Scientist: The target is a thioesterase from Planctomycetaceae: MSKLNPAQWTEYLHEHIPVCKAMGIEVLEANWKGSRIRLPLCENMNHRDTAFGGSISTAGILVCWLLINLRMRELQESPKIVVQTSETSFLAPIADAFEAGCQIDDEAQWDRFLNIYQKKGRGRLQLTSTIYSTGNIAAQHAGSFVSIK

The starting design is a 93-residue minibinder: GRTFRELLADGDDALALRLRNDALTAAIQEFQERNAGERFDPDAFERFFRENLERIFRRNLAGQIRDGEADDALAALQRNANSMLERVRRVFQ

A model of the two together, with the target as the first chain:
């Protein structure tokens, strides 16, 4: 399967996860090393004019999910990818558009996960992501994700 | 079973990743509180993180570590500091 650029990943997300469209999610970066997405405030506002915690948590989950999906696509794999655990630490309120980023710097971790997935038909990967706005880190996310053939 | 040191040395264990995430989260929170109203400076954060990691670990994390394993856990965090800091820097690239 061919690589998708960020605009194509945005369309993919909106088509396959319709709430992403309602949230206004835009993919800014999508490559082997990392993923990054942006969310507008207005579609994700709580009643106090800051970002809704559910949207912040979703951004943290989704940016990790995207990176796994992207890597698997480049390997010609199409697993079901589901979140198993998710934890978000809220560090500061968000009063503007915000971004989430996920990176895989430890290729040995990825290779161990991939080997298990290929041999057993399912594998689990722990990832973290960061949510930030206007030059400050607003939340940290950690999750475990299961890929199933 | 494997010891905590052996798990941290593998670099892919859920405990090791949780410890790194919790340490980084605590450091970010304290740094941003000390620098409230300022834009996040990754270079200043790196200096803060390296200078304060042990204190942050002992204050926030060591109580969750089995007796006799805290020094090994801290050493593992220190070995992974570059990777943790690079993650933060990429947020602002």
């Amino acid at each position: 399967m061919s690589k998708l650029n960020p605009a194509q990943w945005t369309e993919y997300l909106h088509e396959h996860i319709p709430v992403c469209k309602a949230m206004g999610i835009e993919v800014l970066e999508a490559n082997w090393k990392g993923s990054r997405i942006r969310l507008p405030l207005c579609e994700n506002m709580n009643h106090r004019d800051t970002a809704f915690g559910g949207s912040i948590s979703t951004a943290g989950i989704l940016v990790c999910w995207l990176l796994i999906n992207l890597r698997m696509r480049e390997l010609q794999e199409s697993p079901k990818i589901v979140v198993q655990t998710s934890e978000t630490s809220f560090l500061a309120p968000i009063a503007d558009a915000f971004e989430a980023g996920c990176q895989i710097d430890d290729e040995a971790q990825w290779d161990r996960f991939l080997n298990i997935y290929q041999k057993k038909g399912r594998g689990r990967l722990q990832l973290t992501s960061t949510i930030y706005s206007t030059g400050n880190i607003a939340a940290q996310h950690a999750g475990s994700f299961v890929s199933i053939k | 079973g494997r010891t905590f040191r052996e798990l941290l040395a593998d670099g892919d264990d859920a405990l090791a990743l949780r410890l790194r995430n919790d340490a980084l989260t605590a450091a970010i929170q304290e740094f941003q509180e000390r620098n409230a109203g300022e834009r996040f400076d990754p270079d200043a954060f790196e200096r803060f993180f390296r200078e304060n990691l042990e204190r942050i670990f002992r204050r926030n994390l060591a109580g969750q570590i089995r007796d006799g394993e805290a020094d090994d856990a801290l050493a593992a965090l220190q070995r992974n500091a570059n990777s943790m800091l690079e993650r933060v820097r990429r947020v602002f690239q």

How does it sit?

Colleague: All structures and binding effects here are computed, judged from a model's view of the interface rather than measured. Along binder helix 2, L17, N21, T25, I28 and Q32 lie across target Q126, T128, L91, Q140 and I137, while binder R18 pairs with target E87. The binder's loop residue F40 meets target G135. On helix 4, binder R87, R90, V91 and F92 face target T128, Q103, Y132 and I137.

Scientist: Each trial modifies the incumbent, the best binder so far. What does R18G/Q32M do?

Colleague: The predicted effect is strongly negative. Glycine cannot keep the salt bridge to target E87, and methionine lacks the amide that hydrogen-bonds to the backbone of target I137. The variant has no reliable placement, and either replacement could be responsible.

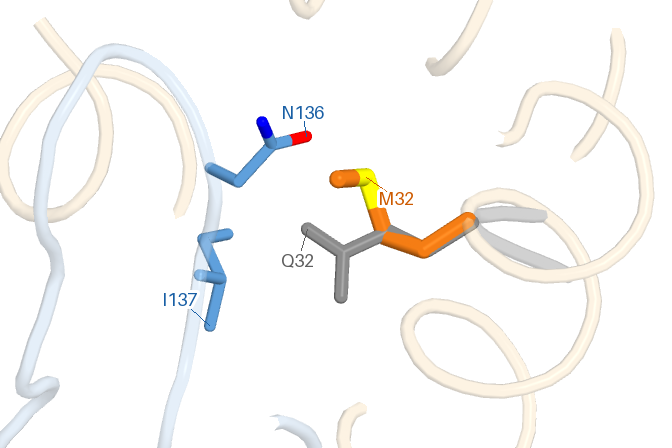
Q32M laid onto the earlier pose, with the old side chain gray, the new one orange, and target N136 and I137 blue. These views use one predicted model apiece and draw its polar contacts as dashes; the text counts only contacts that most of the models share.

Scientist: And R90F?

Colleague: A large positive effect is predicted, making this the incumbent. Arginine pairs with target D105 but sits near the like-charged target K33. Phenylalanine instead rests against target E29, G34, S35, R36, G101, C102 and Q103. The glycines probably leave room for a flat ring against the strands. Binder S83 also gains a hydrogen bond to target D105, and binder E86 a salt bridge to target K33.

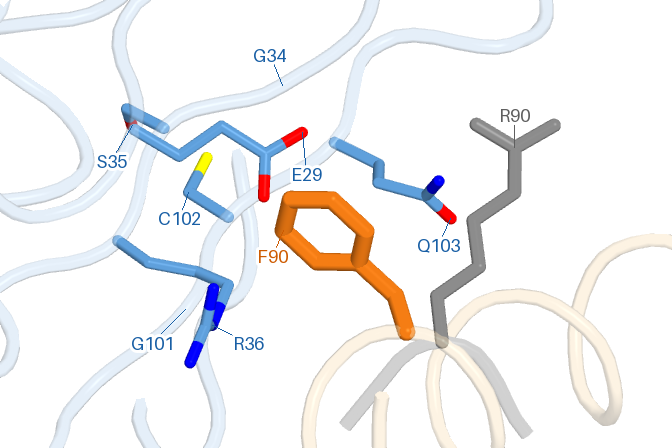
R90F with target E29, G34 to R36, and G101 to Q103.

Scientist: What about E86R?

Colleague: The predicted effect is neutral, so the incumbent stays. A salt bridge to target K33 gives way to one with target D105, apparently an even trade.

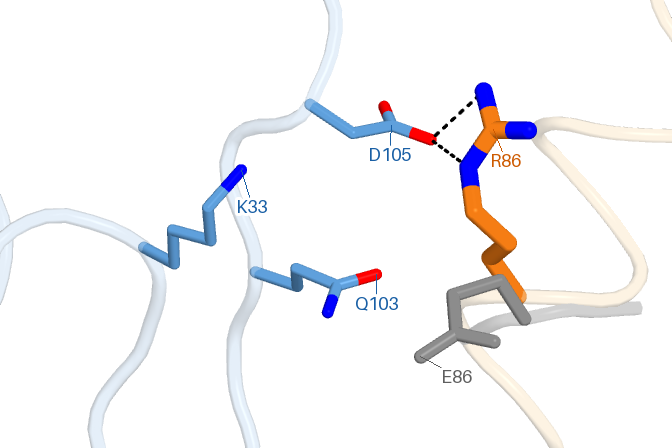
E86R with target K33, Q103 and D105.

Scientist: How does Q32S fare?

Colleague: It comes out negative in the prediction. Glutamine lies against target I137 and bonds to its backbone. Serine, presumably too short, makes no lasting contact.

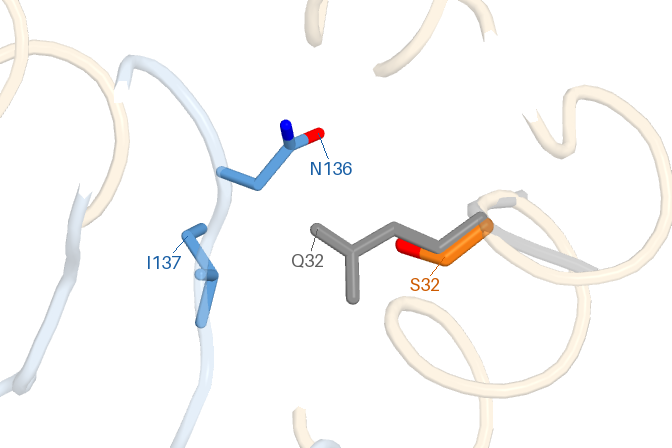
Q32S beside target N136 and I137.

Scientist: And Q32W/S83Y?

Colleague: The computed effect is strongly negative, with no dependable pose. Bulky rings replace side chains that hydrogen-bond to target I137 and D105. Lost bonds or crowding at either site could explain it.

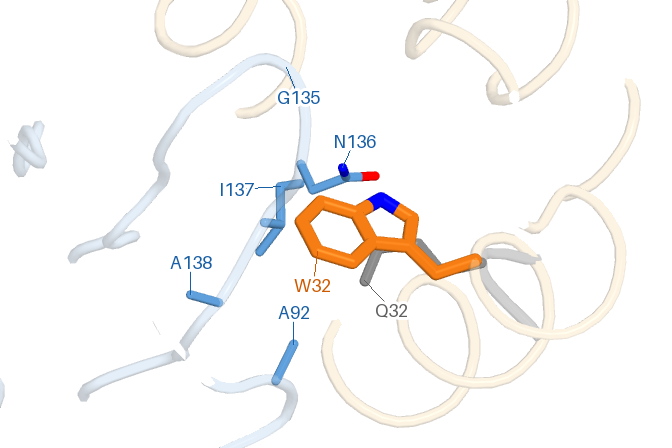
Q32W laid onto the earlier pose, near target A92 and G135 to A138.

Scientist: What comes of I28L/Q32H?

Colleague: A large negative predicted effect. Binder I28 fits against target L91, I137 and Q140, beside binder Q32's bond to the target backbone. Leucine branches differently and histidine may miss that bond, but without a trustworthy pose this is conjecture.

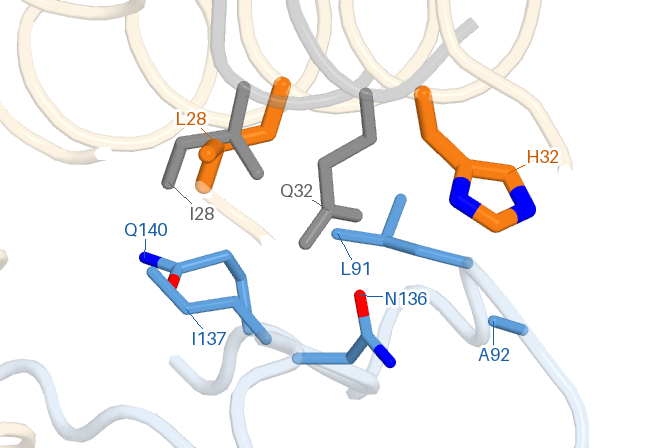
I28L/Q32H with target L91, I137 and Q140.

Scientist: What about I28R/V91F?

Colleague: Again the prediction is strongly negative and the placement uncertain. A charge enters binder I28's largely nonpolar contact, and a ring replaces the valine lying on target T130 and Y132. This trial cannot separate the two.

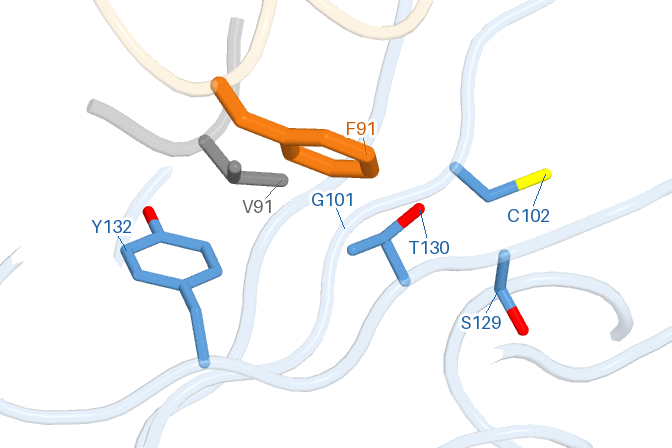
V91F with target G101, T130 and Y132.

Scientist: And V91F alone?

Colleague: That suffices for a large negative predicted effect. The ring keeps target T130 and Y132 and reaches target R36, A100 and G101, but the backbone hydrogen bond to target Y132 disappears. Its bulk may push the binder's backbone out of position.

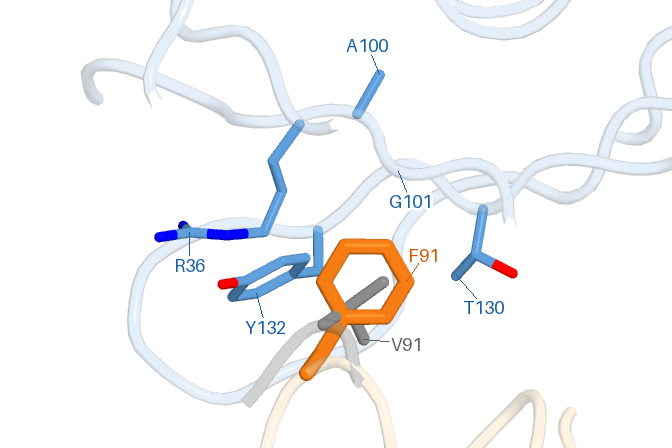
V91F with target R36, A100, G101, T130 and Y132.

Scientist: How about A14S/T25S?

Colleague: The modelled effect is negative. Either residue at binder position 14 only grazes target Q126. At position 25, serine keeps target Q140 but loses target L91, suggesting that threonine's methyl group is useful. Binder N21 also loses target T128, and binder E86 its salt bridge, so the cause may be shared.

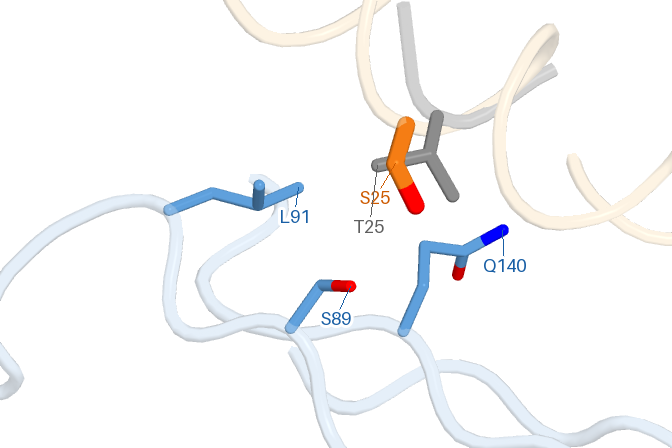
T25S with target S89, L91 and Q140.

Scientist: And N21D/F40S?

Colleague: Strongly negative, as predicted effects go, and no pose is convincing. Aspartate adds a charge where asparagine meets target T128. Serine removes the ring covering target I137, which may also steady the loop's backbone bond to target G135.

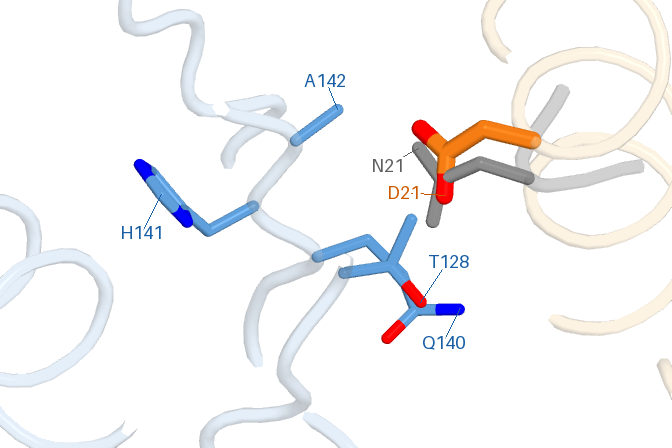
N21D with target T128, Q140, H141 and A142.

Scientist: What does A14L/V91L do?

Colleague: Its predicted effect is negative. Binder L14 still only brushes target Q126. Leucine at binder position 91 keeps valine's contacts and adds target I137, but neighbouring binder F90 loses target G101. The larger side chain may disturb the ring's fit, and a new bond from binder E86 to target Q103 evidently does not compensate.

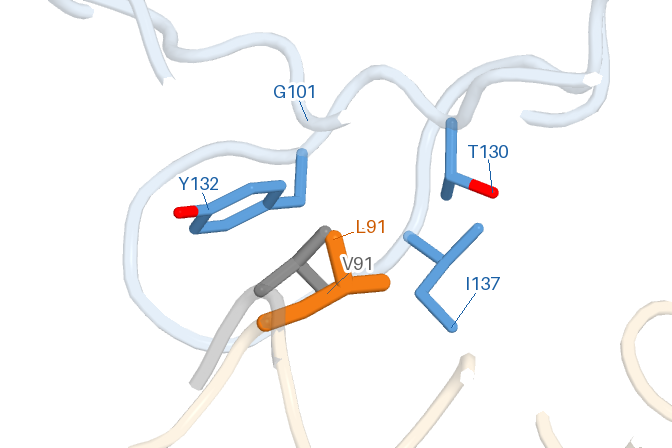
V91L with target G101, T130, Y132 and I137.

Scientist: And D13T/E86R?

Colleague: The predicted effect is positive, and both join R90F in the incumbent. Binder T13 just skims target Q126, while binder D12 takes over D13's salt bridge to target R112. Binder position 86 switches from target K33 to D105, and binder F90 trades packing against target R36 for a backbone hydrogen bond. Since E86R alone is neutral, the gain seems to need D13T, by itself or in combination.

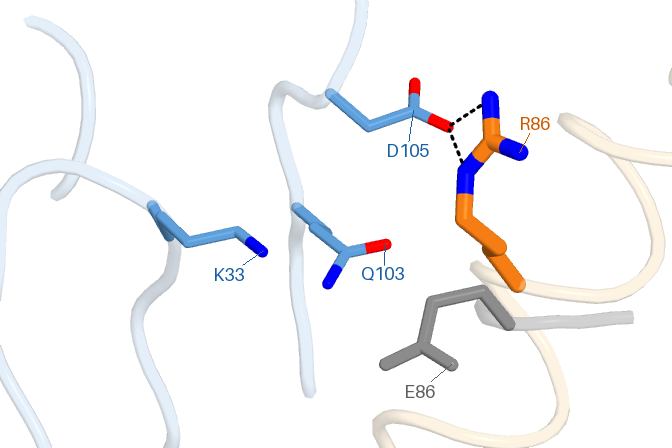
E86R with target K33, Q103 and D105.

Scientist: What about L17F/N21P?

Colleague: A large negative effect is computed. Phenylalanine keeps target Q126 and A142 but exchanges target L127 and T128 for G143. Proline retains asparagine's contacts, yet lacks a backbone NH and may distort helix 2. The salt bridge to target R112 and binder T25's contact with target L91 also vanish. Neither replacement is isolated.

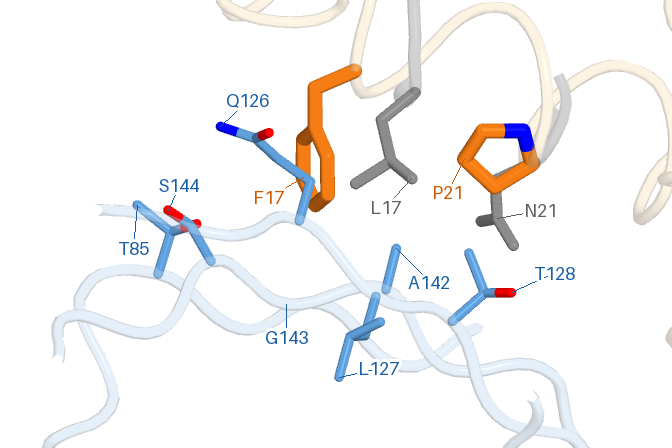
L17F/N21P with target Q126 to T128, A142 and G143.

Scientist: How does R86T/R87M fare?

Colleague: The prediction is strongly negative. Threonine touches target D105 without a salt bridge, and methionine lies against target C102 and Q103, giving up arginine's hydrogen bond to target T128. Binder F90 and V91 both lose backbone bonds to target R36. Packing seems a poor substitute for these polar links.

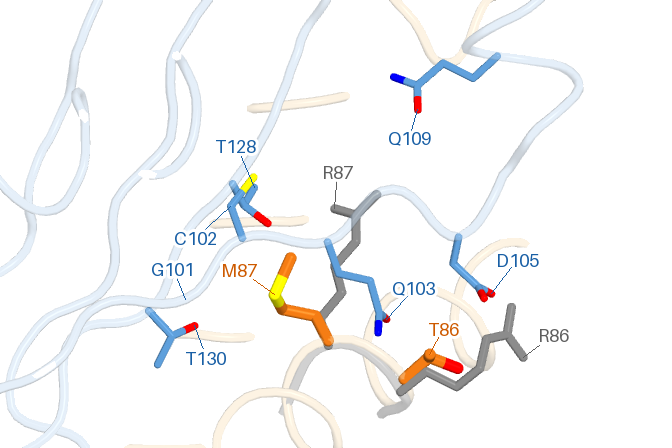
R86T/R87M with target C102, Q103, D105 and T128.

Scientist: And L17V/R87D?

Colleague: The effect is predicted to be positive, so this becomes the incumbent. Valine keeps only target Q126, and aspartate hydrogen-bonds to target Q103 instead of T128. Binder R86 gains a backbone bond to target Q103 and binder N21 a bond to target Q140, although binder S83 loses target D105 and binder D12 nears the like-charged target D106. The new bonds may outweigh those costs, but neither replacement can be credited alone.

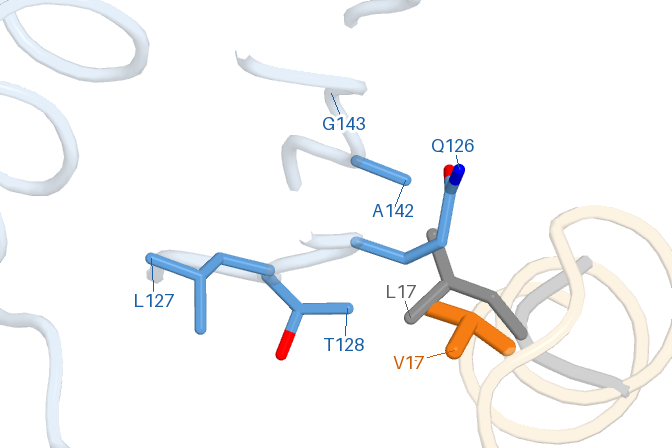
L17V with target Q126 to T128, A142 and G143.

Scientist: Which design is best overall?

Colleague: The one carrying D13T/L17V/E86R/R87D/R90F, with a confidently modelled interface and a large positive predicted effect relative to the start: GRTFRELLADGDTALAVRLRNDALTAAIQEFQERNAGERFDPDAFERFFRENLERIFRRNLAGQIRDGEADDALAALQRNANSMLRDVRFVFQ

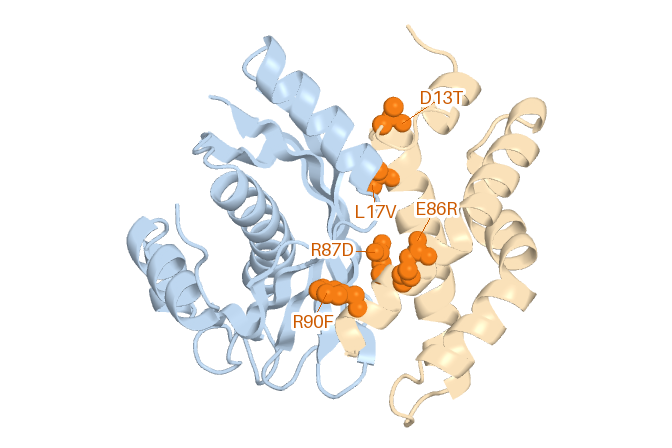
The final complex, with the target pale blue, the binder pale orange, and side chains that differ from the start as orange spheres.

Scientist: So what does this target want from a binder?

Colleague: On binder helix 4, the predictions favor phenylalanine at 90, lying against the target's strands, beside a compact valine at 91 that preserves the backbone bonds. They also favor polar partners for target D105 and Q103, supplied by binder R86 and D87, though each improves the design only in a paired trial.

On helix 2, they favor glutamine at 32, reaching the backbone of target I137. Paired trials suggest, less firmly, keeping the binder's positive R18, neutral polar N21, and the nonpolar surfaces of T25, I28 and loop residue F40. They argue against extra bulk at 91, a short side chain at 32, proline within helix 2, and trading the polar links at 86 and 87 for packing alone.